Scientist: The surface this minibinder covers on its target, a GFA family protein from Mesorhizobium, is made of short helices with neighbouring strands and loops.

The target sequence is: MAHEPIDTLGKATRHNMLVKAECSCGNVRYHRSADLMMVFGGGRDPQSLNFSCDRCKPSIKITLLEVHPEHLPKRLMIHKPMKVGGKIEWFVERFRG

The starting binder, a helical chain of 71 residues, is: SRELRQMFRNVEAFLRDIIRDGSPQERRQAQRIFDMLRDGLRQGLSVRQMMRILMEAMYMLMELTADFARQ

Backbone model:
């Protein structure tokens, strides 16, 4: 499918993409699109996600990445959300592919 | 539970698209995930219990789709 934009978490998940959030303070977090989809919905635009950073909220850049093991750090950590009691809590685990 | 129903809604369209359009392996895994969600709702599993099970099944599905995405 030429020229189809990846503008929803469902599409990003279909392509097994990571969602990278970069804060201007240098903080970088990676997320699996599927993990985000389960909490925010498959119709949600990844660019509309509101990732919090306690120090620099307005400067968060969101990028979609394909998974290429050769191009990713071997010790990549993934942040995943879980809705607990109406709040989003974030958990960290090692990326396994 | 309401949280499990919301989780089901969040992924439903994605799974139905794969069941309709995916490879035989993708369709089988997507159907299995759909069934697991339905069964978990019927059994009253906690959100934490279902999330752990579902994540493993979804990761297996994403490995199948990764081969597709590399083309």
């Amino acid at each position: 499918m030429a020229h189809e934009p990846i503008d929803t978490l469902g599409k990003a998940t279909r392509h097994n993409m990571l969602v990278k959030a970069e804060c201007s303070c240098g903080n970088v977090r990676y997320h699996r699109s599927a993990d985000l989809m389960m909490v925010f919905g498959g119709g949600r635009d990844p660019q509309s996600l509101n990732f919090s950073c306690d120090r620099c909220k307005p400067s968060i850049k969101i990028t979609l990445l394909e998974v290429h093991p050769e191009h990713l750090p071997k010790r990549l950590m993934i942040h995943k959300p879980m809705k607990v009691g109406g709040k989003i809590e974030w958990f960290v685990e090692r990326f396994r592919g | 539970s309401r949280e499990l129903r919301q989780m089901f809604r969040n992924v439903e369209a994605f799974l139905r698209d794969i069941i309709r359009d995916g490879s035989p392996q993708e369709r089988r895994q997507a159907q299995r995930i759909f069934d697991m969600l339905r069964d978990g709702l019927r059994q009253g599993l906690s959100v934490r219990q279902m999330m752990r099970i579902l994540m493993e099944a979804m990761y297996m599905l994403m490995e199948l789709t990764a081969d597709f995405a590399r083309q």

How do the two fit together?

Colleague: The binder's first and third helices lie across the target, around its Arg14, Met38 and Met82. All structures and outcomes here come from prediction, so real binding may differ. Each candidate is compared with the parent sequence, meaning the best binder up to that point.

Scientist: Take Asn10→Ser, in the binder's first helix. What does the asparagine touch, and what happens?

Colleague: It hydrogen-bonds to the backbone of target Met38 and Val39, rests against Met38 and Gly41, and forms a main-chain hydrogen bond with Gly42. The serine candidate is predicted to bind far worse, with no reliable placement on the target. Serine may be too short to reach the same backbone groups.

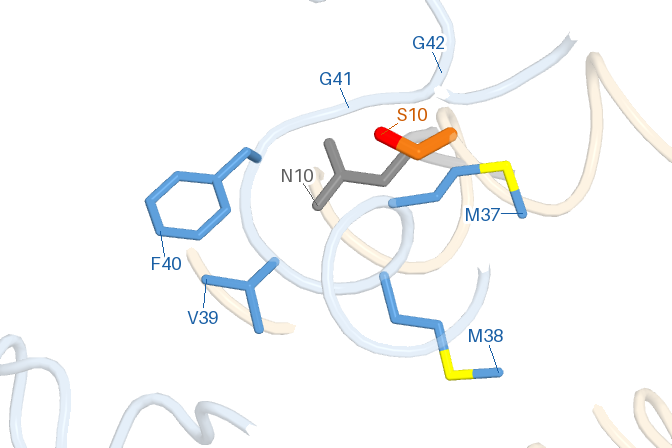
Asn10→Ser beside target Met37 through Gly42, with the old side chain gray, the new one orange and target residues blue. Here and below, any dashes link polar atoms that lie close in one sampled model; only those that persist from model to model count as bonds in the text.

Scientist: What about Glu3→Arg, near the start of that helix?

Colleague: The glutamate only grazes target Gly85. Predicted binding is much worse with arginine, and no dependable pose emerges. So light a contact hardly explains the loss, though a positive charge might be unwelcome near target Lys83.

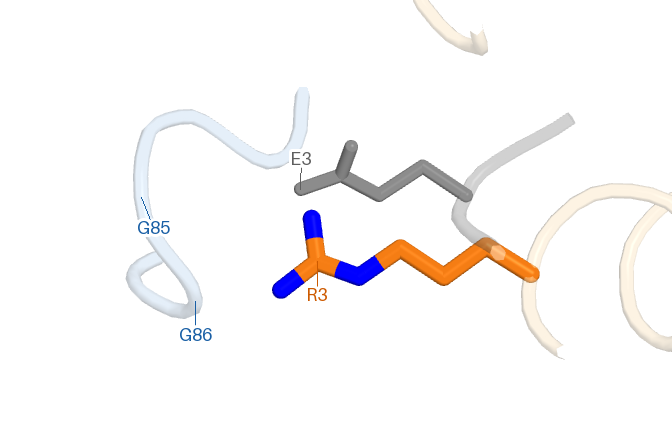
Glu3→Arg beside target Gly85 and Gly86.

Scientist: Suppose Asn10→Val comes together with Glu26→Tyr.

Colleague: Binder Asn10 has those bonds to the target backbone, while Glu26, in the second helix, has no lasting contact. This candidate is predicted to bind far worse, and its position is uncertain. Valine's side chain cannot hydrogen-bond, which is a plausible cause, but the two replacements cannot be separated.

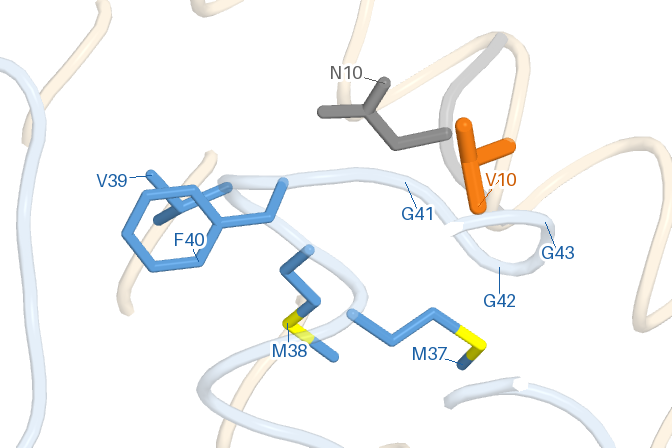
Asn10→Val, overlaid on the parent pose, with target Met37 through Gly43.

Scientist: How does Ala69→Gln fare, at the end of the third helix?

Colleague: The alanine has no consistent partner on the target. With glutamine, the design is predicted to bind better, and it becomes the parent sequence. The longer, polar side chain just brushes target His15. Its reach may help, although that contact is thin evidence for a cause.

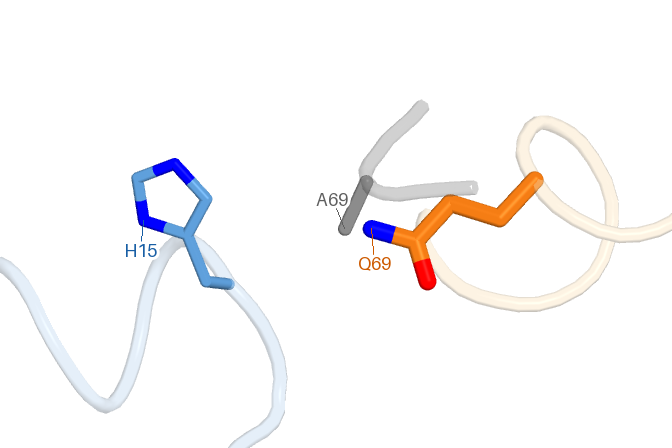
Ala69→Gln near target His15, with the old binder overlaid on the new pose.

Scientist: And Phe14→His, in the first helix?

Colleague: The phenyl ring nestles among target Gly10, Thr13, Arg14 and Met37. The histidine version is predicted to bind much worse and cannot be placed with confidence. A smaller, more polar ring is probably a poor match for the methionine and the nonpolar parts of its neighbours.

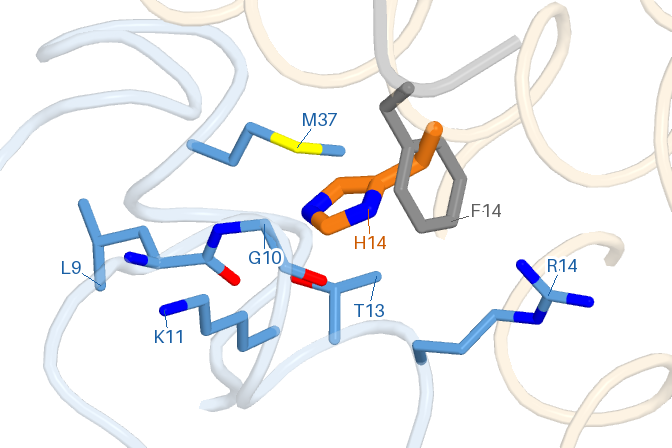
Phe14→His, overlaid on the parent pose, among target Gly10, Thr13, Arg14 and Met37.

Scientist: What happens with Ile18→Asp and Met55→Asn together?

Colleague: Ile18, in the binder's first helix, leans on target Arg14. Met55, in its third, lies against target Met38 and Lys80. Far worse binding is predicted, without a trustworthy pose. Both replacements exchange a hydrophobic side chain for a short polar one, so lost packing at either site could be responsible.

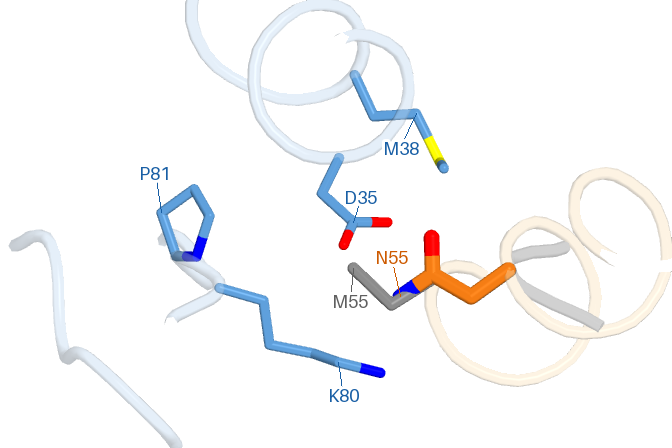
Met55→Asn, overlaid on the parent pose, with target Asp35, Met38, Lys80 and Pro81.

Scientist: What does Ile18→Leu do to that contact with target Arg14?

Colleague: This candidate is predicted to bind about as well as the parent sequence, which stays in place. Leucine still meets Arg14. Elsewhere, binder Glu3 and Met7 pick up target Lys83 and Met38 respectively, and binder Glu26 forms a salt bridge with Arg14. However, binder Asn10 loses its bonds to target Val39 and Gly42, and binder Val11 leaves target Met37. The gains and losses may cancel.

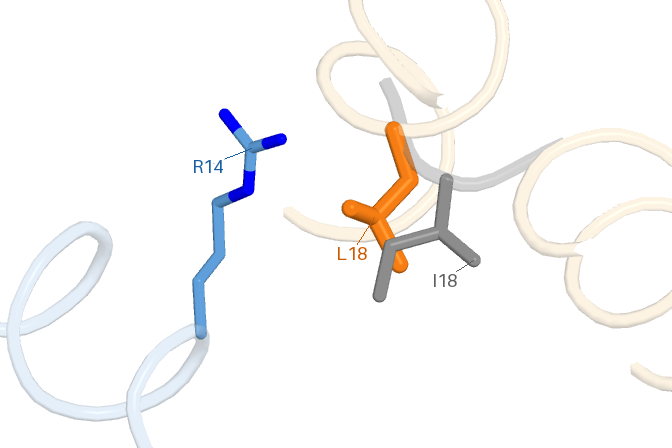
Ile18→Leu beside target Arg14.

Scientist: And Ile18→Glu, putting an acid where isoleucine touches that arginine?

Colleague: It is predicted to bind far worse, and no convincing complex forms. One might expect a salt bridge, but arginine also has a hydrocarbon stem. The binder probably needs to cover that stem with something nonpolar here.

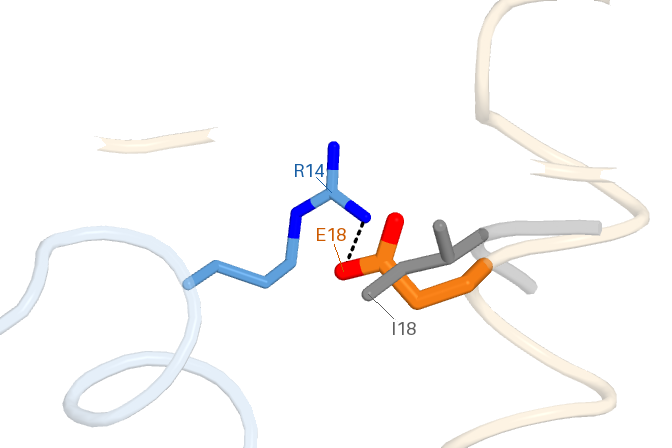
Ile18→Glu beside target Arg14.

Scientist: Binder Asn10 bonds to the target backbone at Met38, Val39 and Gly42. What comes of Asn10→Tyr?

Colleague: The prediction is for much worse binding, with the pose unresolved. Tyrosine can hydrogen-bond, but its hydroxyl sits beyond a bulky ring, probably too far out to stand in for the compact amide.

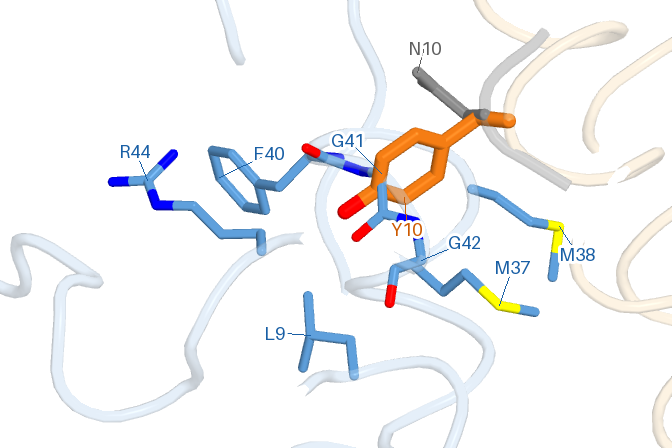
Asn10→Tyr, overlaid on the parent pose, near target Met37, Met38, Gly41 and Gly42.

Scientist: Over on the third helix, how about Met62→Tyr?

Colleague: In the parent sequence, that methionine contacts target Thr13 and Asn16. The tyrosine candidate is predicted to bind better and is carried forward. Tyrosine stays against Asn16 and hydrogen-bonds to the backbone of Thr13, while binder Met55 gains contact with target Arg32. Combining a packing surface with a polar tip seems to suit this site.

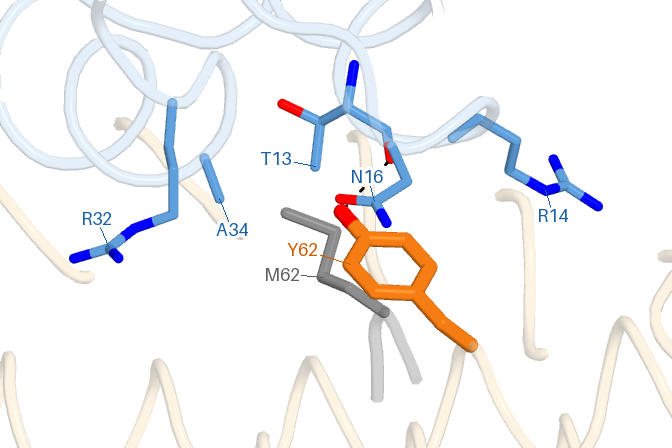
Met62→Tyr with target Thr13, Arg14, Asn16, Arg32 and Ala34.

Scientist: Consider Phe14→Arg with Asp21→Pro, both in the first helix.

Colleague: Binder Phe14 occupies the patch formed by target Gly10, Thr13, Arg14 and Met37, and binder Asp21 makes a salt bridge with Arg14. With both replaced, the design is predicted to bind far worse and has no credible docking position. Arginine could repel target Arg14, while proline removes the acid and may distort the helix. Either might be enough.

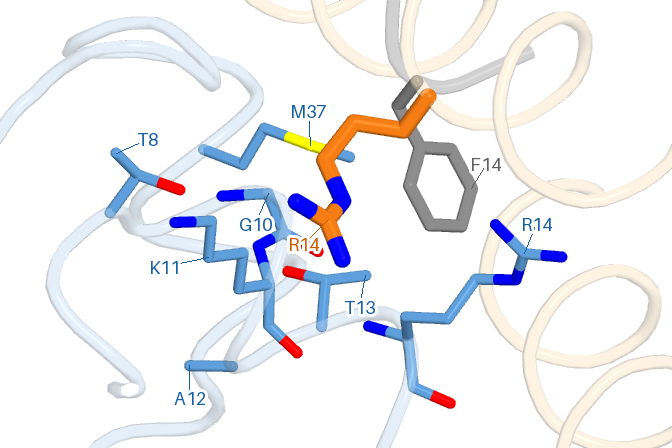
Phe14→Arg, overlaid on the parent pose, near target Gly10, Thr13, Arg14 and Met37.

Scientist: Binder Tyr62 now touches target Asn16 and bonds to the Thr13 backbone. What follows from Tyr62→Leu?

Colleague: The leucine candidate is predicted to bind worse, so tyrosine stays. Leucine rests on Thr13 without the hydrogen bond or the Asn16 contact. Binder Met55 trades target Arg32 for Met38, and binder Glu3 gains a bond to the backbone of target Gly85. Those adjustments apparently fail to make up for the ring and its hydroxyl.

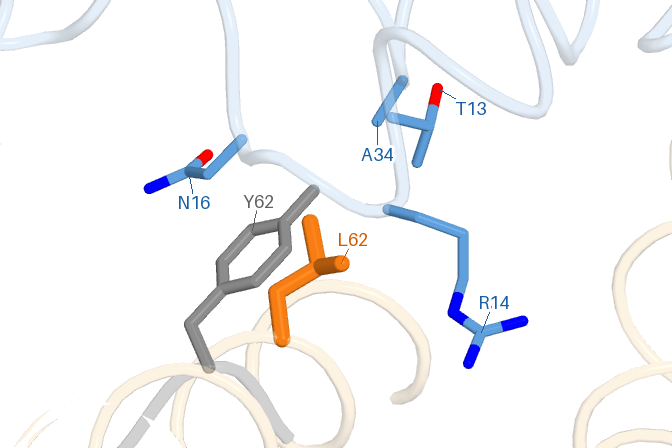
Tyr62→Leu with target Thr13, Arg14, Asn16 and Ala34.

Scientist: What if Ile18→Val shortens the side chain facing target Arg14?

Colleague: Better binding is predicted, and this becomes the parent sequence. Valine keeps a nonpolar surface against the same arginine, so the contacts do not explain the improvement.

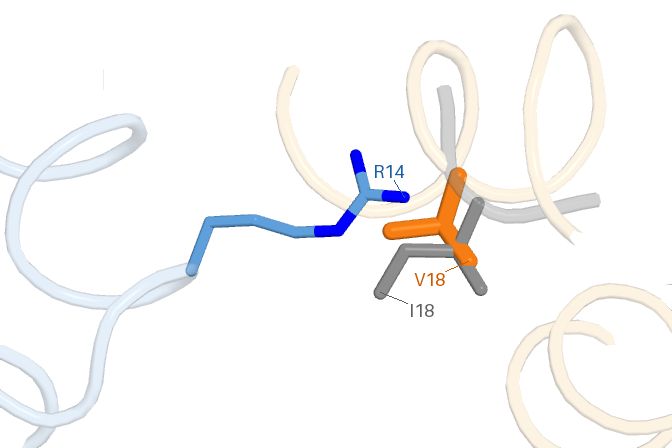
Ile18→Val beside target Arg14.

Scientist: How do Glu3→Asp and Tyr59→Glu do as a pair?

Colleague: At this stage, binder Glu3 lies against target Lys83 and hydrogen-bonds to the Gly85 backbone. Tyr59, in the binder's third helix, touches target Gly97 and bonds to its backbone. The candidate is predicted to bind better, and both replacements are kept.

Asp3 retains the glutamate's contacts and adds a bond to the backbone of target Gly86, whereas Glu59 has no stable partner. The binder also shifts: its Met7 meets target Val39 and Met82, and its Met55 reaches Met82 too. Meanwhile its Asn10 gives up the bonds to Val39 and Gly42, and its Val11 loses target Met37. The shorter acid may fit the target's glycine loop more closely, but neither replacement can be credited alone.

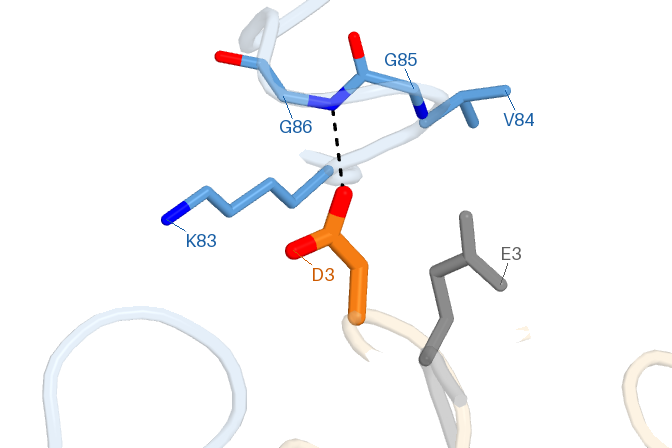
Glu3→Asp beside target Lys83, Val84, Gly85 and Gly86.

Scientist: With binder Val18 still on target Arg14, what does going back through Val18→Ile do?

Colleague: Predicted binding is essentially unchanged, and valine remains in the parent sequence. Isoleucine touches Arg14 as before. Valine's earlier advantage may therefore depend on the surrounding sequence or the pose.

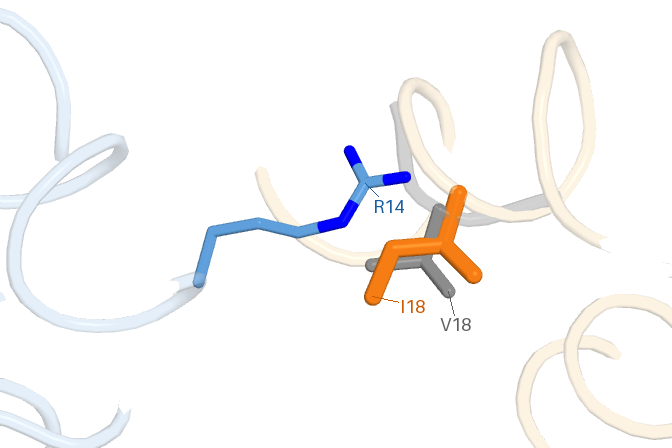
Val18→Ile beside target Arg14.

Scientist: And Asn10→Phe in the shifted arrangement?

Colleague: Here the asparagine bonds to the backbone of target Met38 and sits against Met38 and Gly41. With phenylalanine, the binder is predicted to bind far worse, and its placement is unreliable. Serine, valine, tyrosine and phenylalanine all lack the amide, suggesting that both its size and its hydrogen bonding matter.

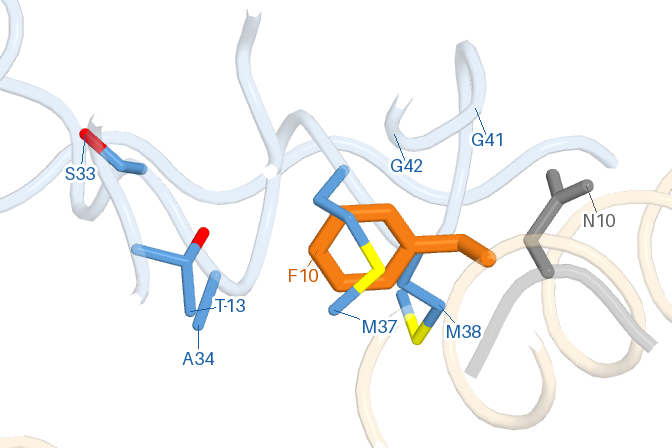
Asn10→Phe, overlaid on the parent pose, near target Met37, Met38, Gly41 and Gly42.

Scientist: What about Phe68→Met, toward the end of the third helix?

Colleague: The ring lies against target Arg14. The candidate is predicted to bind about equally well, so phenylalanine is retained. Methionine makes the same contact, which suggests that nonpolar bulk serves here whether or not it is aromatic.

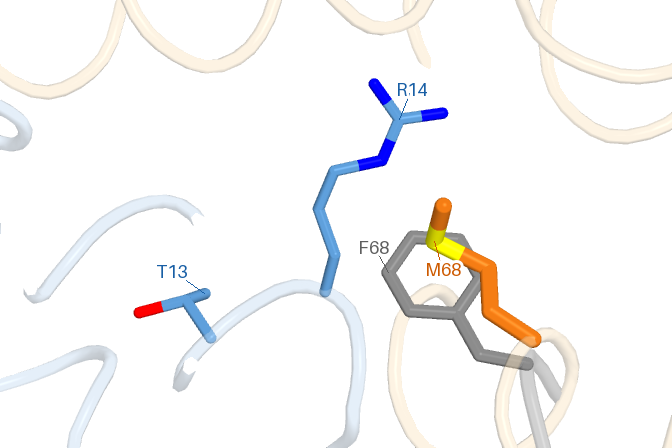
Phe68→Met beside target Thr13 and Arg14.

Scientist: How does Asp17→Tyr turn out, in the first helix?

Colleague: The aspartate makes only glancing contact with target Arg14. The replacement leaves predicted binding much the same and is not carried forward. Tyrosine lies more fully against the arginine, but that may merely offset the loss of a favorable negative charge.

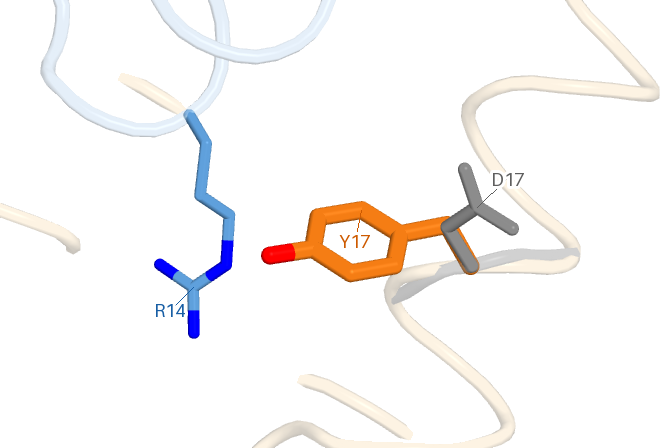
Asp17→Tyr beside target Arg14.

Scientist: And Val11→Tyr, in the same helix?

Colleague: The valine sits against target Met38. This candidate is predicted to bind far worse. Tyrosine touches target Met37 and Met38 and bonds to the Ala34 backbone, but the binder moves. Its Asp3 exchanges target Lys83 for Val84 and loses the Gly86 bond, and its Met7 leaves target Val39. Binder Asn10 regains the Val39 bond, and binder Arg48 reaches target Met82. The large ring probably makes its own contacts at the expense of the overall fit.

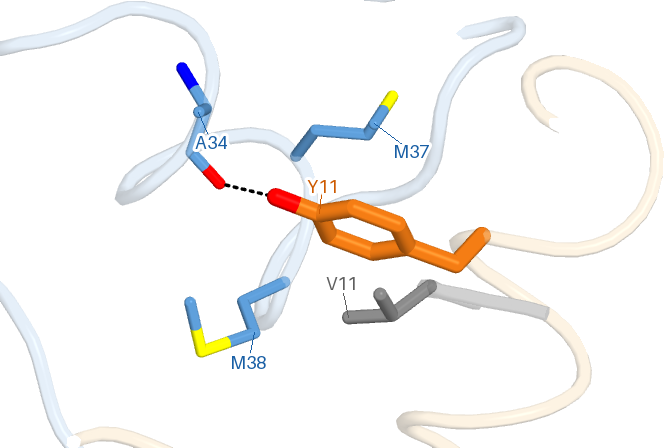
Val11→Tyr with target Ala34, Met37 and Met38.

Scientist: Which design comes out best overall?

Colleague: The one carrying Glu3→Asp, Ile18→Val, Tyr59→Glu, Met62→Tyr and Ala69→Gln. It is predicted to bind far better than the starting binder, with a confidently modelled interface.

Its sequence is: SRDLRQMFRNVEAFLRDVIRDGSPQERRQAQRIFDMLRDGLRQGLSVRQMMRILMEAMEMLYELTADFQRQ

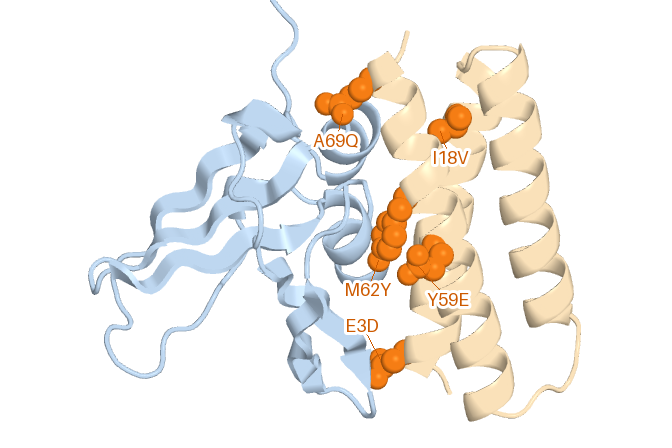
The whole final complex, with the target pale blue, the binder pale orange and side chains that differ from the start as orange spheres.

Scientist: So what does this target want from a binder?

Colleague: The predictions favor a hydrophobic centre. Binder Met7, Val11, Leu54 and Met58 gather around target Met38, while binder Met7, Met51 and Met55 cover target Met82. Of these, position 11 seems to need a compact side chain. The first helix also does best with phenylalanine at 14 against the target's Thr13 and Met37 patch, asparagine at 10 to bond with the Met38 backbone, and valine or a similar aliphatic residue at 18 against target Arg14.

Around that centre, they favor hydrogen-bonding side chains. Binder Asp3 engages the backbone of target Gly85 and Gly86. In the final pose, binder Tyr62 bonds to target Asp35 and Lys80, a change from its earlier partners. Binder Thr65 and Gln69 bond to target Asn16, and Gln69 also reaches the target's Val67 backbone.

The predictions argue against replacing the binder's Asn10 or Phe14, and against arginine at 3, an acid at 18, leucine at 62 or a large ring at 11, even when that ring adds contacts of its own.